The target is a MarR-type helix-turn-helix domain protein from Actinoplanes. Its site is mostly helical, with a short loop, and mixes hydrophobic side chains with arginines and glutamines.

Target sequence: MYREYLAALVLFHQSAAQAVGLGPTDYQALNLLELRGPQTPGALATGLGLTTGATTRLVDRLVSAGYVERTMNTSDRRKITVAAVATPPALTGLLAGVRASIGAYVSGLDRNQQAVLQGYWQAATTGYADAVADLAARRH

Starting minibinder, 87 residues: SEREVIAEGEEIFRDYLAAGNIGSLLDGAAYHLQEYKAAVDAGASPEEIREKRDEAKETVAYDKKKAKALGDKEALKKLEKLEKVLQ

This is the structural model for those sequences.
Amino acid sequence: MYREYLAALVLFHQSAAQAVGLGPTDYQALNLLELRGPQTPGALATGLGLTTGATTRLVDRLVSAGYVERTMNTSDRRKITVAAVATPPALTGLLAGVRASIGAYVSGLDRNQQAVLQGYWQAATTGYADAVADLAARRH
Amino acid sequence: SEREVIAEGEEIFRDYLAAGNIGSLLDGAAYHLQEYKAAVDAGASPEEIREKRDEAKETVAYDKKKAKALGDKEALKKLEKLEKVLQ
Repeated sequence: MYREYLAALVLFHQSAAQAVGLGPTDYQALNLLELRGPQTPGALATGLGLTTGATTRLVDRLVSAGYVERTMNTSDRRKITVAAVATPPALTGLLAGVRASIGAYVSGLDRNQQAVLQGYWQAATTGYADAVADLAARRH
Repeated sequence: SEREVIAEGEEIFRDYLAAGNIGSLLDGAAYHLQEYKAAVDAGASPEEIREKRDEAKETVAYDKKKAKALGDKEALKKLEKLEKVLQ
């Protein structure tokens, strides 16, 4: 059951990325920028497990597509941040459909059941994020 | 207190989730509140705790702009409440 859930999650996001013309890493970069807000290119590179050069090329692609902007901080003009400014319209619809289906199930749970579910999301997020960081560290 | 801020913030997210809202505008603020809580739980320096709280405030401001642009009044109300708590 758990591995079936993971396969469905990964396959959906891979398919969604293809449907909107984004590479898998470009798709994840846009997701992290939407989730975490504006980031420096260095912070984004670390979060994706990429080199600075690969991150620069990725940001250039997302800027060209109109999904991301680089901005200069007015109080520190040497500081550049990268921010999501649009989502592919087809992706918005795909995400909304999946989230509505899952949300309907979640809204039928009581508060204790919802707390257990949030605990699972936190534990899994931490476990996978730590594993990704370890893999990224091994590349250098 | 730091603990009261965290507890109030967690209640806001629980209420938003209870309505069936997942993968949404509050996810970023929830992530940063968790980071702030982790720093408090670990007994981090006052400077690190302040940095995590400031990151949560910045994310709330970013998410409020998105909620406003999307016309999502429910999310905007929750984000405004969270902003007040984080002051």

Every structure and outcome here is computed by prediction, and none is measured in an assay.

On the binder's first helix, Arg14 and Asp15 lie by target Arg111, while Leu17 rests against target Val106, Gln118 and Trp121. Ile22, in the following loop, meets target Arg99, Ile102 and Gly103. Binder Tyr31 and Tyr62 cover the target's stretch from Arg36 to Pro38. Each mutant is made from the baseline, the best binder so far, and compared with it.

The Leu70 to Ala mutant's predicted grip on the target is looser than before. Leu70, in the third helix, has no stable contact with the target, yet the mutant cannot be placed reliably. The leucine may support the binder's own fold.

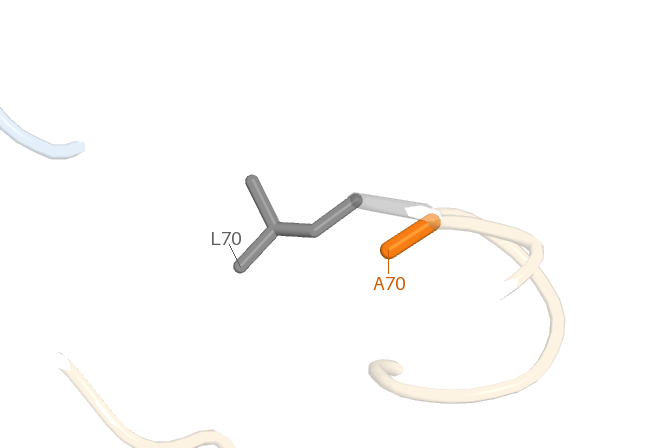
Leu70 to Ala, with the old side chain gray and the new one orange; target residues, blue in the close-ups, are too distant to appear here. Here and below, any dashes link polar atoms that lie close in one sampled model; only those that persist from model to model count as bonds in the text.

Combining Leu17 to His, Ile22 to Arg, Asp27 to Phe and Tyr31 to Pro is predicted to impair binding severely. No convincing complex forms. Polar groups replace the hydrophobic ones facing target Trp121 and Ile102, and a proline enters the second helix where tyrosine lay against target Arg36. Any of these could be responsible.

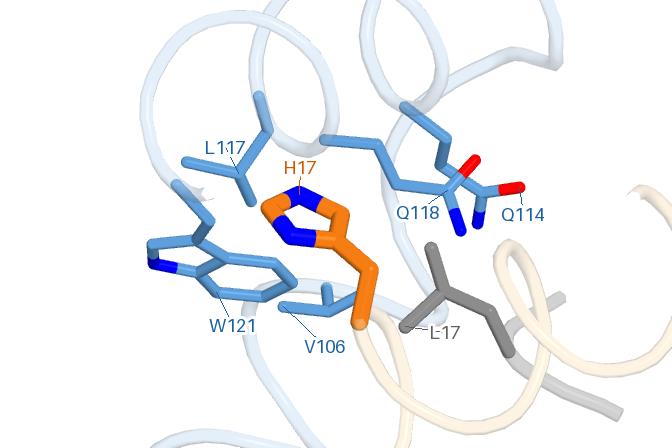
Leu17 to His, overlaid on the baseline pose, with target Val106, Gln118 and Trp121.

With Ile6 changed to Leu, the binder is expected to bind far less strongly. This first-helix residue makes no lasting target contact, so the contacts do not explain why so conservative a mutation leaves the binder's position uncertain.

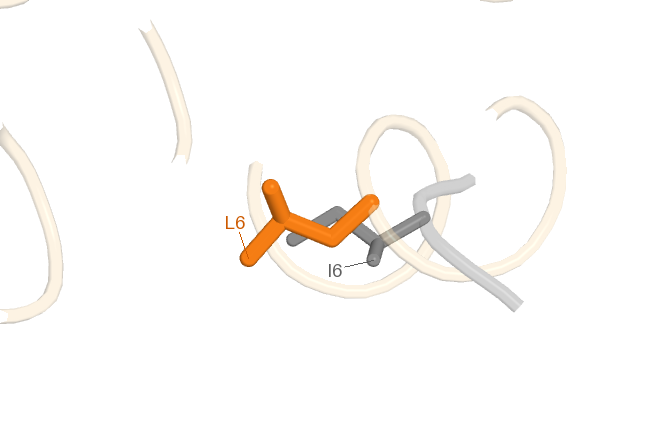
Ile6 to Leu, with no target residue near enough to draw.

For Ile22 to Glu, Tyr31 to Pro, Tyr62 to Leu and Lys66 to Trp, the prediction is a large setback. No dependable pose emerges. The set puts a charge at the hydrophobic loop contact, risks breaking the second helix, and removes the ring lying on target Gly37 and Pro38. Their separate costs are unknown.

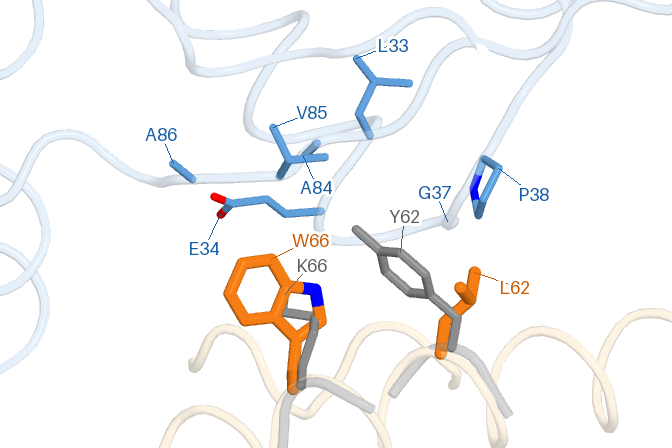
Tyr62 to Leu and Lys66 to Trp, overlaid on the baseline pose, with target Glu34, Gly37, Pro38 and Ala84.

The Ala18 to Leu mutant's modelled grip is much looser. The first-helix alanine only grazes target Ser107, Arg111 and Gln114, and with leucine the binder finds no clear seat. There is probably too little room for a larger side chain.

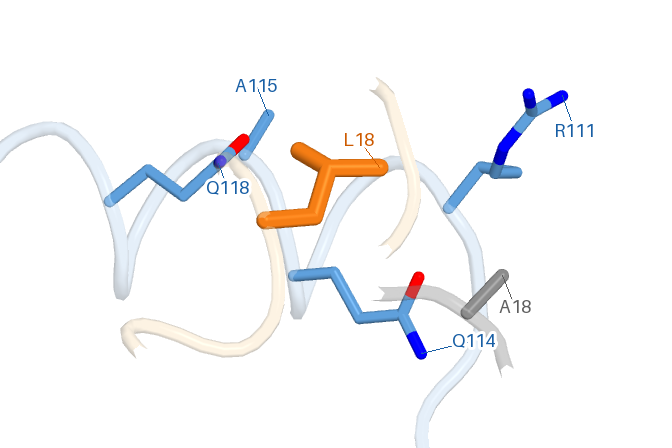
Ala18 to Leu, overlaid on the baseline pose, with target Arg111, Gln114, Ala115 and Gln118.

Asp15 to Ile is predicted to impair binding. The aspartate forms a salt bridge with target Arg111, which isoleucine cannot do, and that loss may be why the pose becomes unreliable.

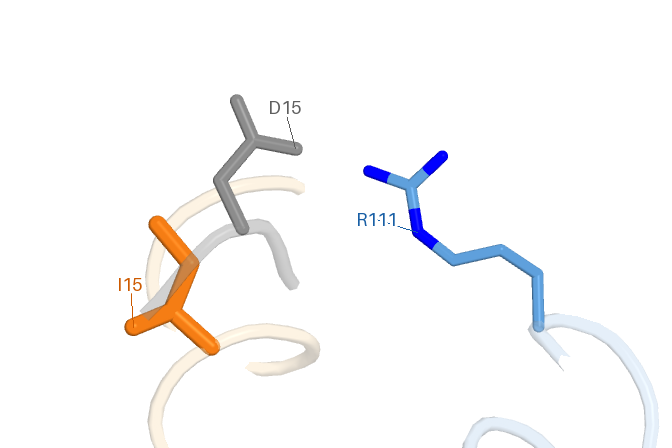
Asp15 to Ile, overlaid on the baseline pose, with target Arg111.

Bearing Gly20 to Tyr, Ile22 to Phe, Tyr31 to Gln and Asp63 to Tyr, the binder is computed to bind far less strongly. It has no well-defined placement. Gly20 skims target Gly103 and Ser107, and Ile22 is already seated nearby, so aromatic rings may crowd this loop, though the other mutations could also contribute.

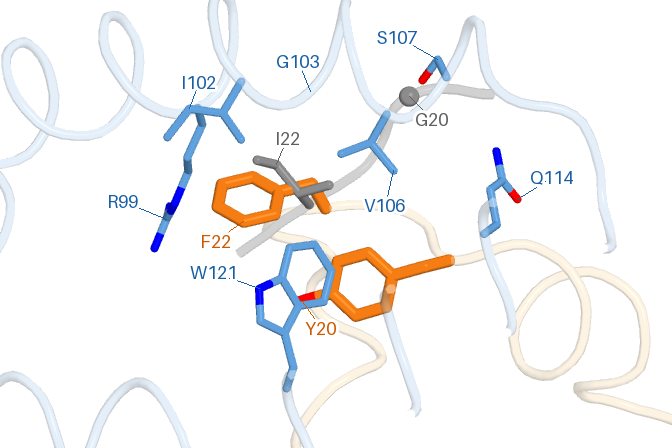
Ile22 to Phe and Gly20 to Tyr, with target Arg99, Ile102, Gly103 and Ser107.

For Arg14 to Leu, the prediction is an improvement. The arginine held a positive charge close to target Arg111, whereas leucine nestles against Arg111, Gln114 and Ala115. The likely gain is relief of repulsion together with nonpolar packing, since arginine and glutamine offer aliphatic stems beneath their polar tips. Binder Ile22 also picks up target Trp121, while Leu17 leaves target Gln118. This mutant becomes the baseline.

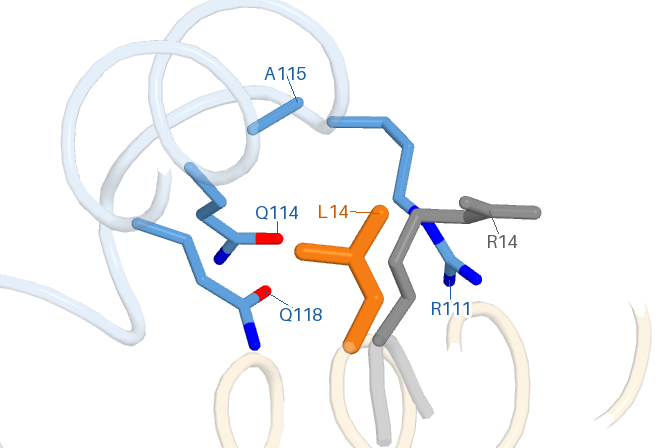
Arg14 to Leu, with target Arg111, Gln114, Ala115 and Gln118.

The Asp27 to Val mutant's predicted grip is looser than the baseline's. On the second helix, valine presses against target Leu35, which aspartate only brushed. Binder Leu17 gains target Gln114, but Ile22 loses target Val106. A new hydrophobic contact need not help, perhaps because it shifts the packing elsewhere.

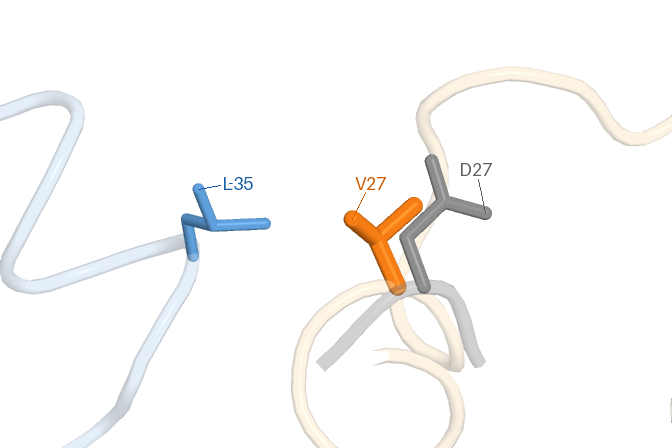
Asp27 to Val, with target Leu35.

Together, Leu14 to Tyr, Asp15 to Trp, Ile22 to Trp and Asp27 to Met are expected to impair binding greatly. The salt bridge from Asp15 to target Arg111 is removed, large rings replace well-packed aliphatic side chains, and no credible pose remains. Crowding is plausible, but no single mutation can be blamed.

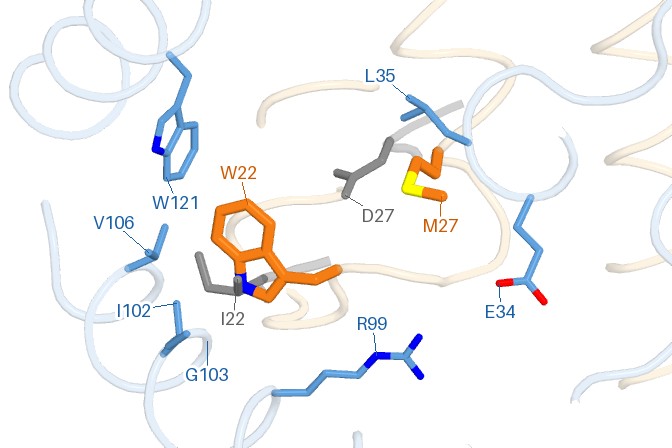
Ile22 to Trp and Asp27 to Met, with target Leu35, Arg99, Ile102, Val106 and Trp121.

With Tyr62 changed to Arg, the binder is predicted to bind more strongly. The third-helix tyrosine lay on target Gly37 and Pro38 and hydrogen-bonded to the backbone of Ala84. Arginine instead bonds to the backbone of target Glu34 and Leu35, at a helix end where exposed carbonyls should suit a positive donor. Binder Ile22 loses its contact with target Val106. Arg62 joins Leu14 in the baseline.

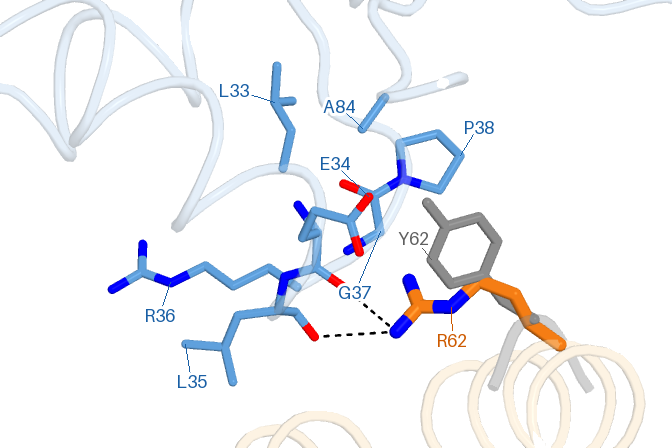
Tyr62 to Arg, with target Glu34, Leu35, Gly37, Pro38 and Ala84.

For Leu14 to Ala, the computed result is a large setback. The binder can no longer be docked with confidence. A methyl group presumably cannot fill the space against target Arg111, Gln114 and Ala115, suggesting that leucine does more than eliminate a positive charge.

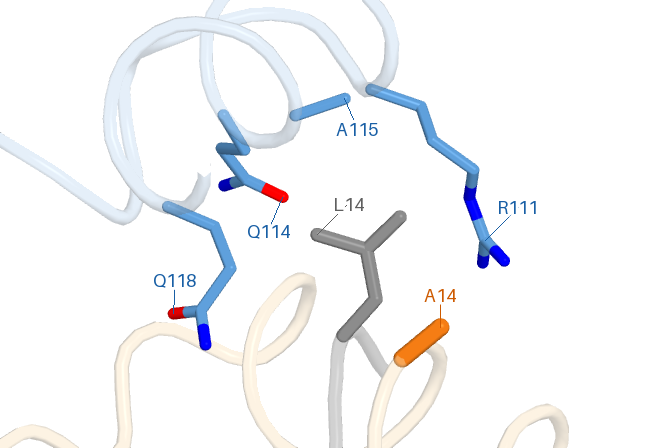
Leu14 to Ala, with target Arg111, Gln114, Ala115 and Gln118.

The Lys78 to Gln mutant's modelled grip is about as tight as before. Neither residue engages the target steadily from the fourth helix. Binder Arg62 loses its hydrogen bonds to target Glu34 and Leu35 at no evident cost, so those bonds may not be the source of its benefit. The baseline keeps Lys78.

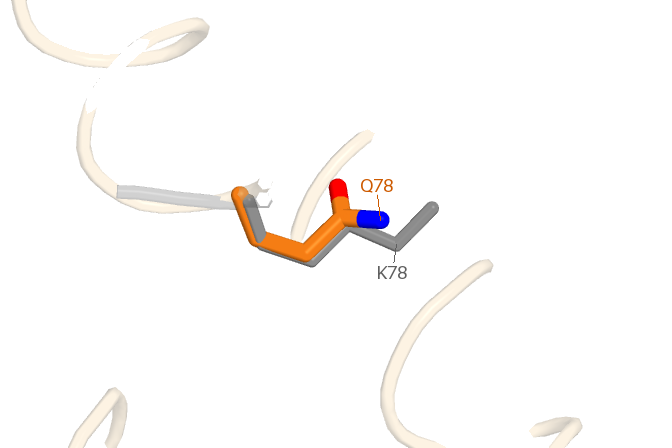
Lys78 to Gln, with no target residue near enough to draw.

Leu14 to Asp is predicted to impair binding. Aspartate trades the packing against target Arg111, Gln114 and Ala115 for a hydrogen bond to Gln118. Binder Leu17 gains contact with target Gln118, and Ala18 with target Arg111, but apparently not enough to compensate. Even beside an arginine, this position seems to prefer hydrophobic bulk to an opposite charge.

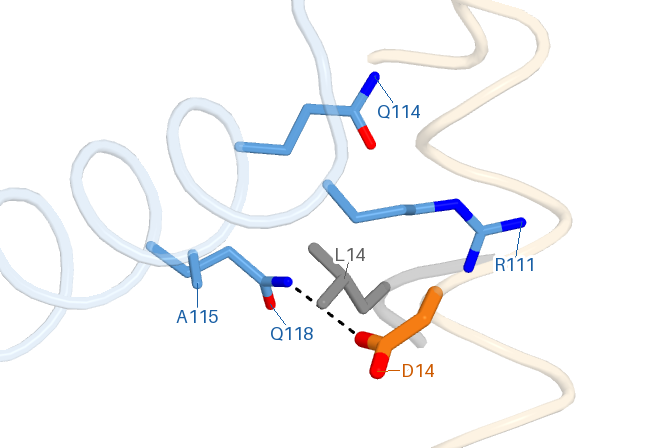
Leu14 to Asp, with target Arg111, Gln114, Ala115 and Gln118.

Carrying Phe13 to Val, Ala18 to Gly, Ala19 to Gln and Arg50 to Lys, the binder is expected to bind more strongly. Gly18 makes a backbone hydrogen bond to target Gln114, and binder Glu11 gains one to target Arg111. Positions 13 and 19 stay at the fringe of the interface, and 50 has no steady contact. Ile22 loses target Trp121, and Arg62 its bonds to the target backbone. Glycine may let the first helix approach more closely, consistent with leucine's poor showing there, but its effect is not isolated. All four mutations enter the baseline.

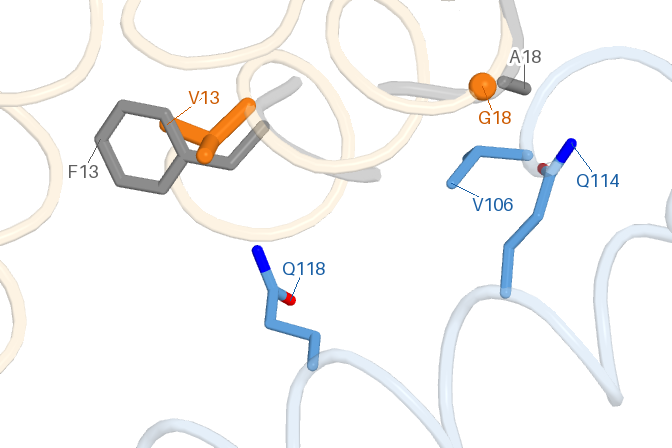
Ala18 to Gly and Phe13 to Val, with target Val106, Gln114 and Gln118.

With Leu14 to Glu, Leu17 to Arg, Gln19 to Asn and Tyr31 to Phe, the predicted grip is far looser. Glu14 scarcely reaches target Arg111, and Arg17 gives up target Trp121 and merely brushes Val106 and Gln118. Asn19 remains peripheral, and Phe31 still lies against target Arg36. Binder Glu11 loses its backbone bond to target Arg111, and binder Gln34 its contact with target Gln122. Replacing the leucines with charged residues is the likeliest cause.

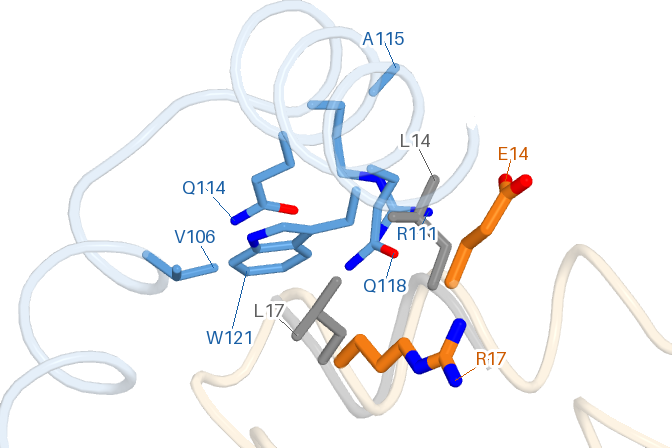
Leu14 to Glu and Leu17 to Arg, with target Val106, Arg111, Gln118 and Trp121.

Thr59 to Ser is predicted to make no real difference to binding. The third-helix threonine's glancing contact with target Arg36 disappears, while binder Ile22 gains target Val106 and Trp121, and Tyr31 gains target Leu35. These additions bring no clear benefit, and Thr59 stays.

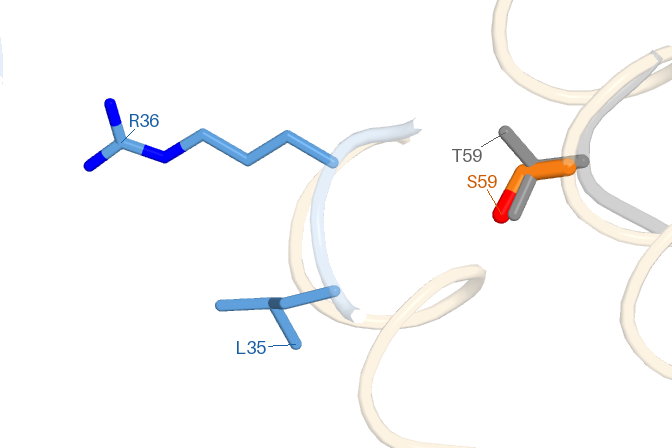
Thr59 to Ser, with target Leu35 and Arg36.

The best design carries Phe13 to Val, Arg14 to Leu, Ala18 to Gly, Ala19 to Gln, Arg50 to Lys and Tyr62 to Arg. It is predicted to bind far better than the start, with a confidently modelled interface.

Final sequence: SEREVIAEGEEIVLDYLGQGNIGSLLDGAAYHLQEYKAAVDAGASPEEIKEKRDEAKETVARDKKKAKALGDKEALKKLEKLEKVLQ

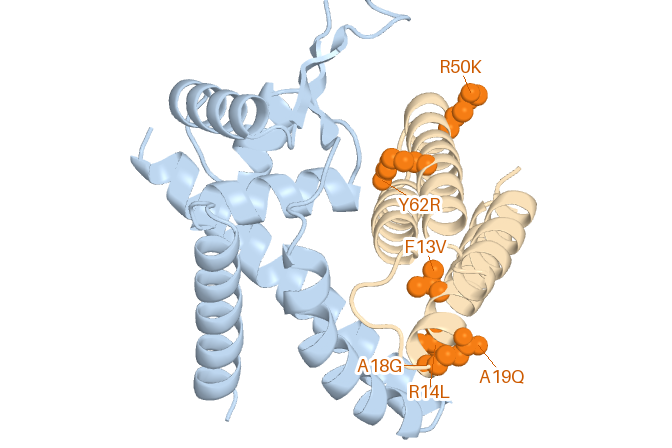
The final complex, with the target pale blue, the binder pale orange and side chains that differ from the start as orange spheres.

The predictions favor a binder whose first helix offers medium-sized aliphatic side chains: Leu14 against target Arg111, Gln114 and Ala115, and Leu17 against target Val106 and Trp121. Acidic residues belong at binder positions 11 and 15, where they pair with target Arg111, and position 18 should be very small. In the loop, Ile22 covers target Arg99, Ile102 and Gly103, and Gly23 adds a backbone bond to Arg99. On the second helix, Tyr31 and His32 hold target Arg36, and Gln34 meets target Gln122. Arginine is favored over tyrosine at binder position 62, although its contacts come and go.

The predictions argue against a charged or tiny residue at binder position 14, losing the acid at 15, bulk at 18 and valine at 27. Charges at 17 or 22, rings in the loop and proline at 31 also look risky, though they appear only in combinations. Binder Ile6 and Leu70 are best kept, even without steady target contacts.